Shaping a minibinder for a bacterial glycosyltransferase

How can a small protein cover a greasy patch while satisfying the polar groups around it? This site, on a probable two-domain glycosyltransferase from bacteria, mixes valine, methionine and leucine with glutamine, threonine and lysine along a helical stretch and its loops.

Target sequence: MSSNPTISVIISTYNSIPWLEKTLWSYEQQIFRDFEVVIADDGSRDDTKEFIENYAQDSRYPIIHVWHEDNGFQKSQILNKAIMACNANYVVMSDGDCIAREDFLQIHYERREPGYFLSGGYYKLPLDISQAITKDDIYTQRCFDVEWLKERGLPASYKNQKLTAGFVTAKVMENLTPTNASWNGHNSSGWLEDIKKVNGFDERMQYGGQDRELGERLFNLGIKSKQIRYSAICLHLDHARGYKNQESIDKNKAIRKSTRDEKKSYTPFGINKE

Starting binder: MKEEMEKIIRDYIKYGLSVDELIRRHRKLFEENGVGNDEESQKTRPQLFVLLNRILKEDREKQ

Backbone model:
């Protein structure tokens, strides 16, 4: 029997089976194999649970489904529950609408370092391309090829550079990009011990900035960051945005301001409520 | 600064320097010229990206 996996991948989802399925396909193709997936499900309907259970029967990796009742946007809460369900010492966070290139986990694994978290990015696809991507496009990795995407209508853009960087260029650029306290929920990773030390996500946070606030508390704890945006590539499948609320945005900004101004590392509103 | 970044890349190729040395020399150049997170620094890093991709591609094609 193998021990616990080396990496726990937390993937968030909410009532989005078509995107979640494409995301799960991309993890079937990972070069790095010693991982589990923990799905942080913010209250999806029963068809999502049934889909996950059926998918897990034949998946090449273990899947843990963490769910709570639908009570609106409670992503910070479900992510904290997913953190507590992880069996690995190293956590990669992504979204259920982000398809990962085959070396995505290998890069996170190779670049992990005590005292650091890793900060990546994503590349947005247009909706029509997002809908058109098939299992075969993912399994062959051709959906990561800029020329393949251009043939399907991807506009010319300087942002395409993320997909074209060679190894040397990526390594140079990542090492020369200033470090900052920026945990990106679609593509970041860190040590479970460090995430627990800051008490996970601040559950008062609503939509917007909750992942960055986690990164700010890690930074205040003395954890540094490394950029991997040119090496650990994932594609963001387009969809309608969730509802933004100015009052929620203002509240989130106030929490982040307090974190920065007071140099908070621990939040009493996280995993442990004591 | 463009010329200096380009020279470092060409020296990397010419003398077979390590990737770490390529990084170290650009880091030193950035420090000497105050390249950080400000607006001017937002222009320098994209320039370096373009130079790296172009010059390294040209070198591969000459081999």

All structures here, and every verdict on binding, are computed rather than measured. Positions 1 to 63 refer to the binder, and higher numbers to the target. The binder meets the site with its second and third helices. Each mutant is made from the running best, initially the starting design, and compared with it.

Binder R45, in the third helix, hydrogen-bonds to the backbone of target L176 and rests on P178. How does R to Y at position 45 fare?

Prediction: It fares better and becomes the running best. Tyrosine gives up the hydrogen bond and lies against T177 and P178, while I23 reaches L176 and N53 bonds to T164. A flat ring seems to suit this target loop.

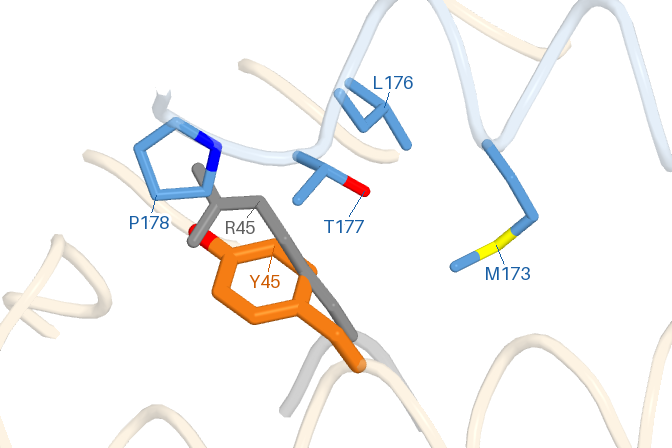
R to Y at position 45, old side chain gray and new orange, with target M173, L176, T177 and P178 in blue. Here and below, any dashes link polar atoms that lie close in one sampled model; a bond that most other predictions lack is treated as absent in the text.

L52, also in the third helix, nestles among target T169, V172 and M173. Does L to A at position 52 leave the target bound more firmly?

Prediction: No, far less firmly. No reliable placement emerges for this mutant. Alanine is probably too short to fill this largely nonpolar space.

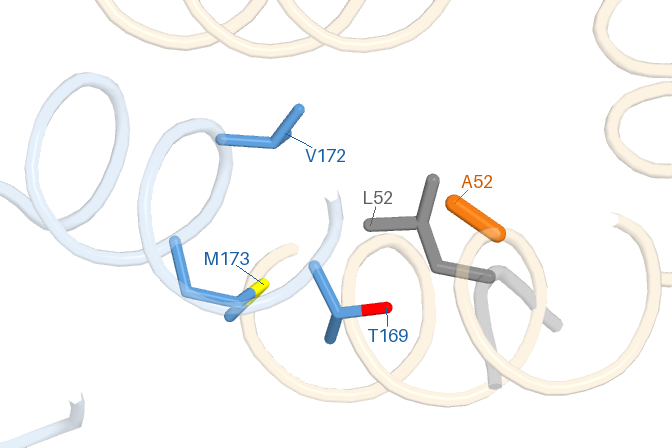
L to A at position 52, overlaid on the earlier pose beside target T169, V172 and M173.

In the second helix, D20 grazes target K171 and H26 leans on L176. What happens to affinity with D to E at position 20 and H to L at position 26?

Prediction: Affinity falls. Both new residues keep the old contacts, but I23 loses L176. That loss may matter, though neither change can be blamed alone.

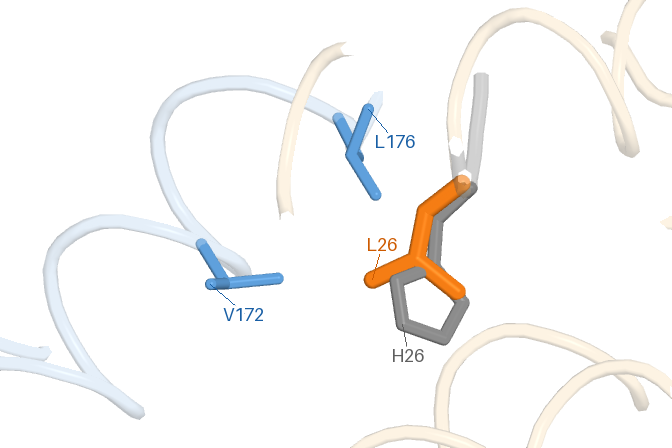
H to L at position 26, near target V172 and L176.

Y45 covers target T177 and P178, and L56, further along the third helix, meets V168. How does Y to L at position 45 fare alongside L to N at position 56?

Prediction: The pair fares worse. L45 adds M173 and L176, but N56 only brushes V168 and T169, and I23 loses L176. Weaker nonpolar cover of V168, loss of the ring, or both could be responsible.

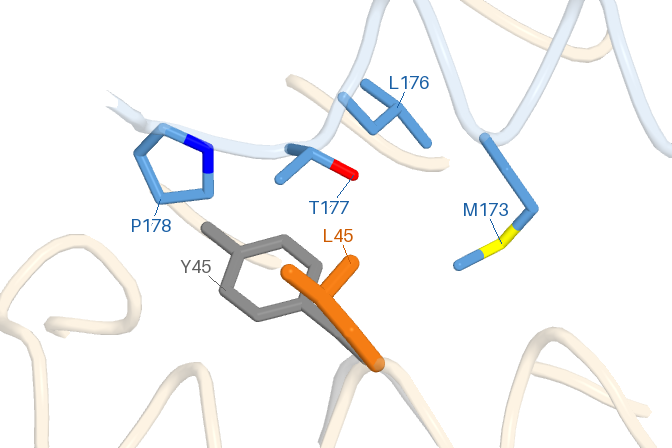
Y to L at position 45, with target M173, L176, T177 and P178.

In the third helix, Q47 has no lasting target contact and V50 skims Q161. Do Q to E at position 47 and V to L at position 50 tighten binding?

Prediction: No, the target is held about as firmly, and the running best stays. The longer leucine settles against Q161 without evident net benefit, while E47 remains unengaged.

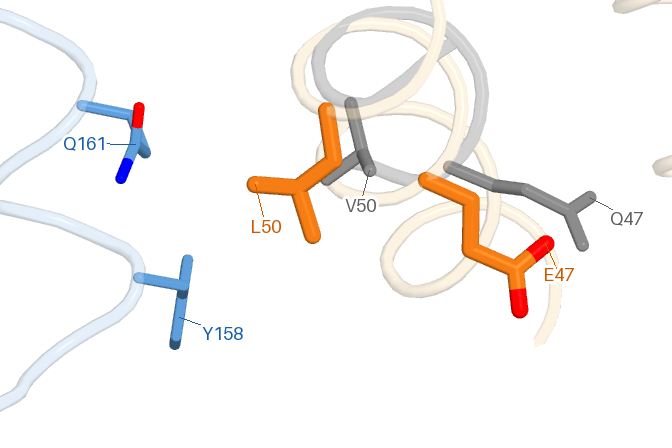
V to L at position 50 and Q to E at position 47, with target Y158 and Q161.

F49 spans target Q161, A165, T169, M173 and Y230, one helical turn from where Y45 meets T177 and P178. What do Y to R at position 45 and F to L at position 49 do to affinity?

Prediction: Affinity holds roughly steady, and neither change is kept. R45 recovers its backbone bond and I23 loses L176. L49 releases A165 and T169, while N53 gains hydrogen bonds to Q161. Since arginine earlier trailed tyrosine, leucine may be compensating.

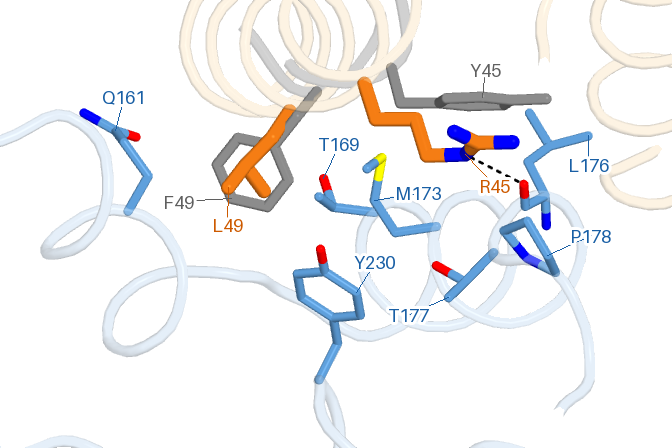
F to L at position 49 and Y to R at position 45, with target Q161, M173, L176, P178 and Y230.

T44, in the third helix, makes no consistent target contact, whereas F49 fills the patch around M173 and Y230. How do T to I at position 44 and F to I at position 49 fare?

Prediction: They fare better, and both are carried forward. I44 stays off the target, and I49 keeps all the ring's partners except A165. D20 gains a salt bridge to K171, V50 meets Q161 and N53 bonds to that glutamine's backbone, although I23 loses L176. A smaller residue at 49 may let its neighbours approach.

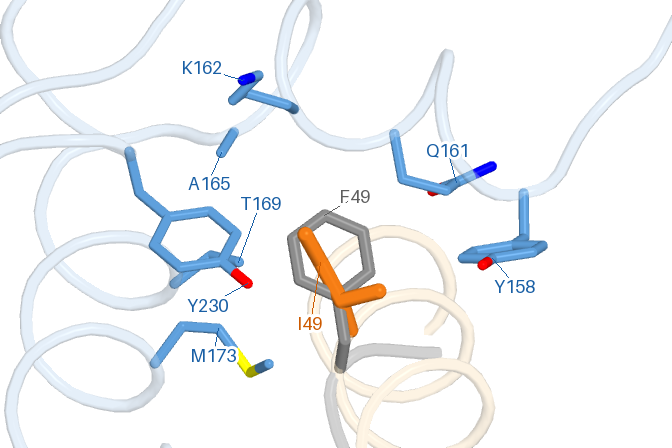
F to I at position 49, with target Q161, A165, T169, M173 and Y230.

F30, in the second helix, touches target L176, while L56 touches V168. Is binding firmer with F to I at position 30 and L to I at position 56?

Prediction: No, it is far weaker, with no dependable pose to explain why. Both positions remain hydrophobic, which suggests that shape matters at one or both.

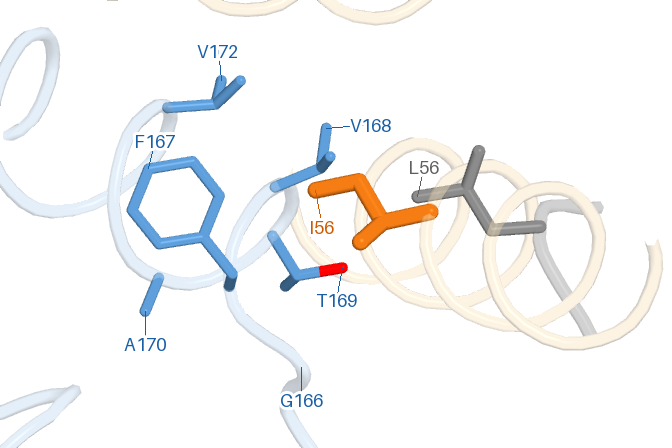
L to I at position 56, overlaid on the earlier pose near target V168, T169 and V172.

H26 sits against target L176, and Y45 against T177 and P178. How does affinity respond to H to L at position 26 and Y to F at position 45?

Prediction: Affinity rises, giving a new running best. L26 retains L176, and F45 adds M173 and L176 to tyrosine's contacts. Shedding polar groups plausibly suits this greasy patch, though the credit cannot be divided, and L26 also appeared in an earlier losing pair.

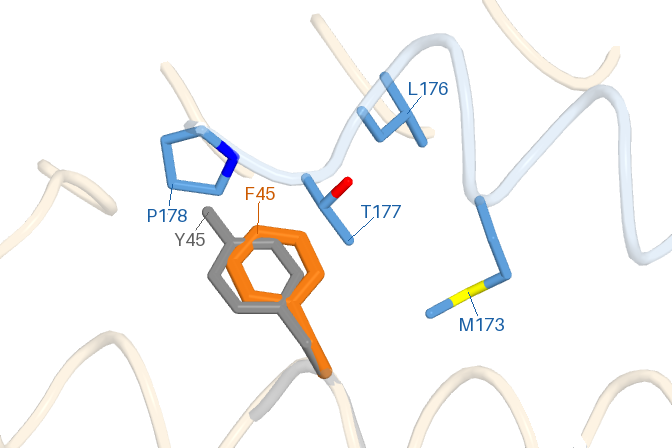
Y to F at position 45, with target M173, L176, T177 and P178.

F45 now lies across target M173, L176, T177 and P178. How does F to V at position 45 fare?

Prediction: It fares far worse. Valine makes only glancing contact with M173, T177, P178 and Y230, apparently lacking the reach to cover this surface.

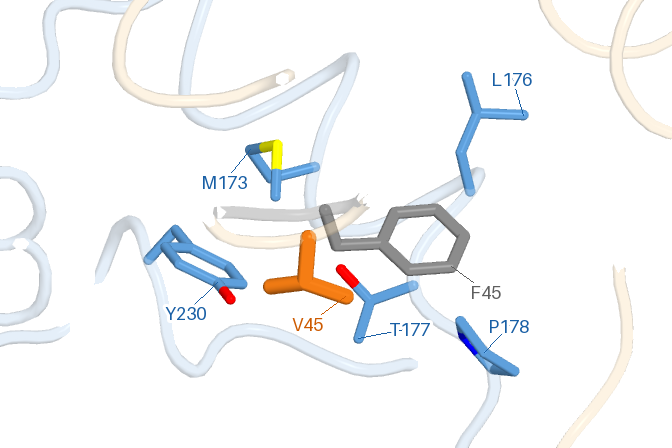
F to V at position 45, with target M173, L176, T177, P178 and Y230.

Consider the same ring, bridging target M173 and L176 to the adjoining loop. Does F to L at position 45 hold the target more firmly?

Prediction: No, less firmly. Leucine keeps M173 and T177 but misses L176 and P178. Its milder penalty than valine's suggests that length helps and a broad ring helps more.

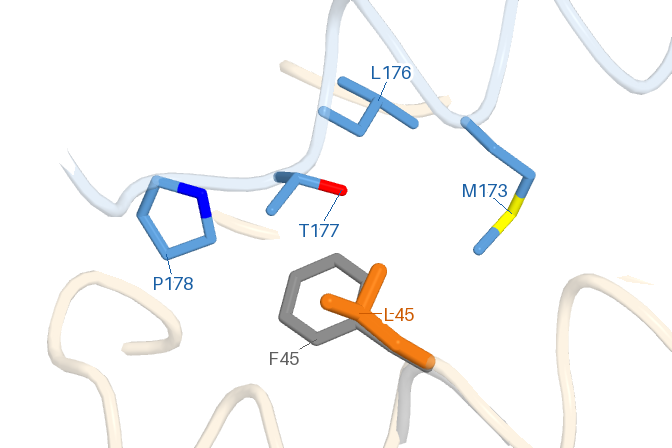
F to L at position 45, with target M173, L176, T177 and P178.

I49 contacts target Q161, T169, M173 and Y230. What happens to affinity with I to F at position 49, which restores the starting residue?

Prediction: Affinity falls sharply. The ring regains A165, but Q161 loses its contact with V50 and its hydrogen bonds with N53. The extra bulk seems to cost the neighbours their hold, supporting a role for I49 in the earlier gain.

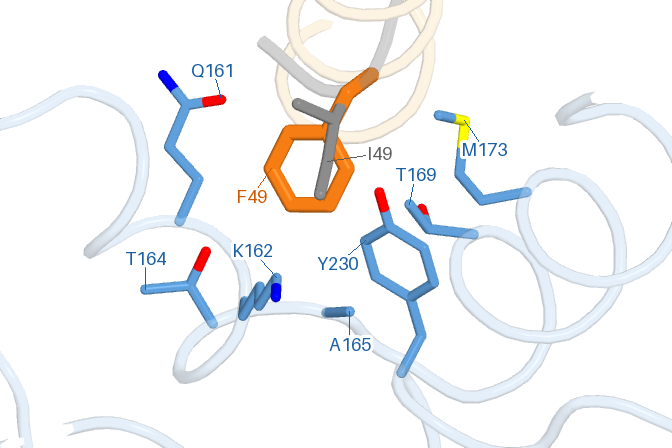
I to F at position 49, with target Q161, A165, T169, M173 and Y230.

L26 rests on target L176, while N53, in the third helix, hydrogen-bonds to Q161, T164 and T169. How do L to N at position 26 and N to D at position 53 fare?

Prediction: They fare far worse. N26 still meets L176, but D53 scarcely reaches its partners and V50 loses Q161. Aspartate cannot donate hydrogen bonds as asparagine does, which likely breaks the network. Polarity at 26 may add to the cost.

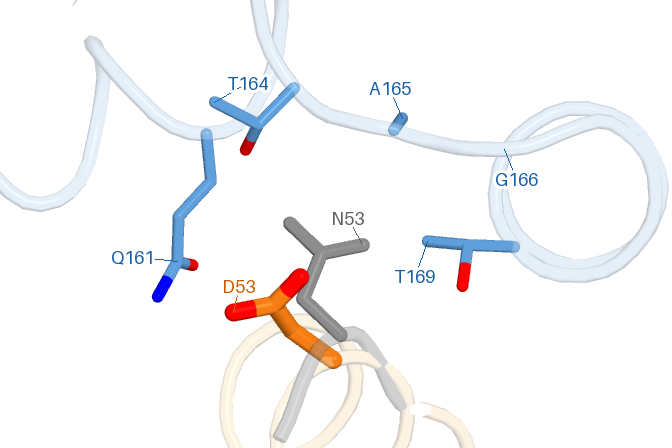
N to D at position 53, with target Q161, T164 and T169.

R27, in the second helix, lies along target L176, and P46, in the third, abuts Y158. Do R to Q at position 27 and P to D at position 46 strengthen binding?

Prediction: No, they weaken it. Both replacements keep the same partners, so the contacts leave this result unexplained.

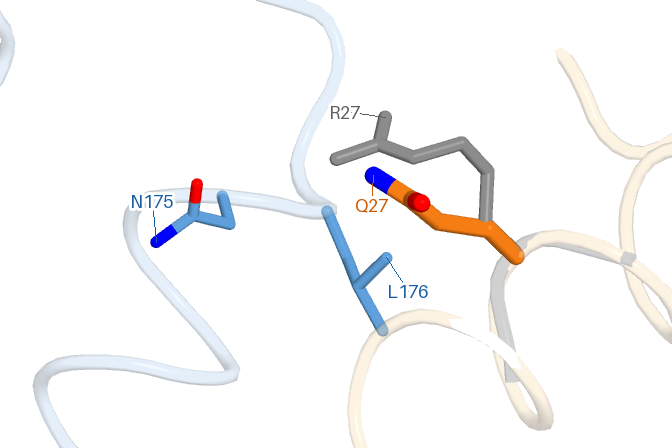
R to Q at position 27, beside target N175 and L176.

I49 is tucked among target Q161, T169, M173 and Y230. What does I to K at position 49 do to affinity?

Prediction: Affinity falls steeply, and the binder cannot be placed with confidence. Burying a charge beside methionine and tyrosine is probably costly.

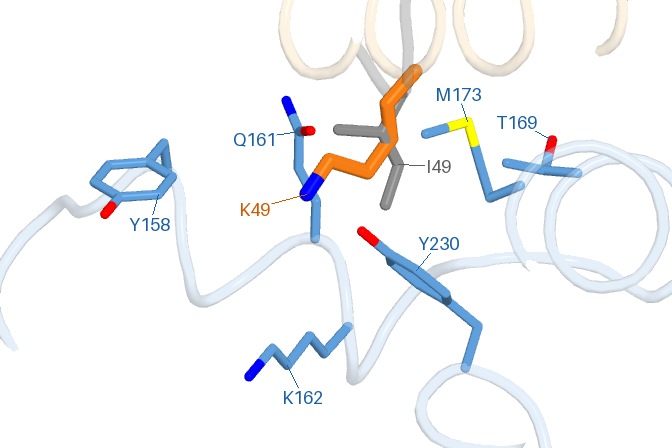
I to K at position 49, with target Q161, T169, M173 and Y230.

R27 still flanks target L176. How does R to M at position 27 fare?

Prediction: It fares far worse. Methionine keeps L176, yet V19 loses V168, I49 loses T169 and V50 loses Q161. These distant losses hint that the binder shifts, though the local contacts do not show why.

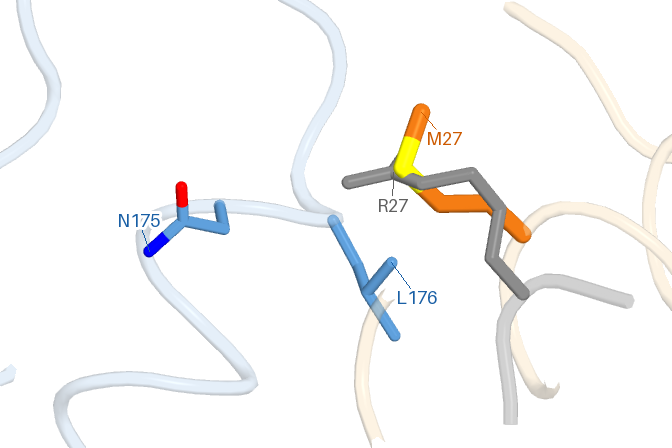
R to M at position 27, beside target N175 and L176.

D20 pairs with the charge of target K171, and L52 contacts T169, V172 and M173. Is the target bound more firmly with D to G at position 20 and L to A at position 52?

Prediction: No, far less firmly. The salt bridge disappears, V19 and I23 also lose K171, and A52 keeps only T169, against which N53 now presses. Alanine at 52 was already very damaging alone, so glycine's share is uncertain.

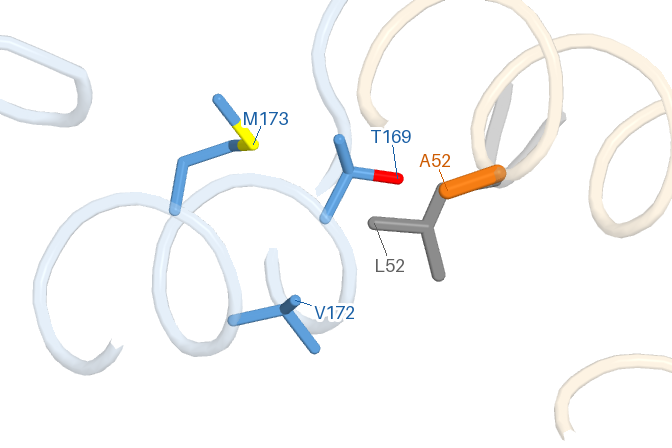
L to A at position 52, with target T169, V172 and M173.

The best design overall carries H to L at position 26, T to I at position 44, R to F at position 45 and F to I at position 49. It is predicted to bind far better than the start, with a confidently modelled interface.

Its sequence: MKEEMEKIIRDYIKYGLSVDELIRRLRKLFEENGVGNDEESQKIFPQLIVLLNRILKEDREKQ

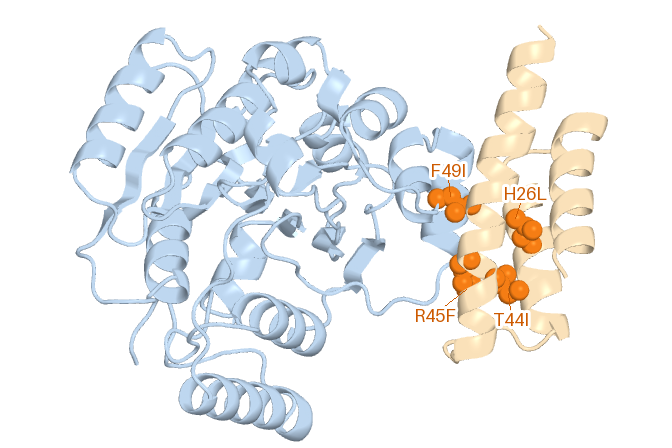
The final complex, with the target pale blue, the binder pale orange and side chains that differ from the start as orange spheres.

The predictions favor a closely fitted hydrophobic core: phenylalanine at 45 across target M173, L176, T177 and P178, isoleucine at 49 beside M173 and Y230, and leucine at 52 against V172 and M173. Around it, I23, L26 and F30 cover L176 and L56 covers V168, though their individual contributions are untested. Among polar residues, the predictions favor keeping arginine at 27 and, on less direct evidence, asparagine at 53 for its hydrogen bonds and aspartate at 20 opposite K171. They argue against short side chains at 45 or 52, a bulky ring or positive charge at 49, and methionine at 27. Greasiness alone appears insufficient: each side chain needs to fill its own space while leaving its neighbours within reach of the target.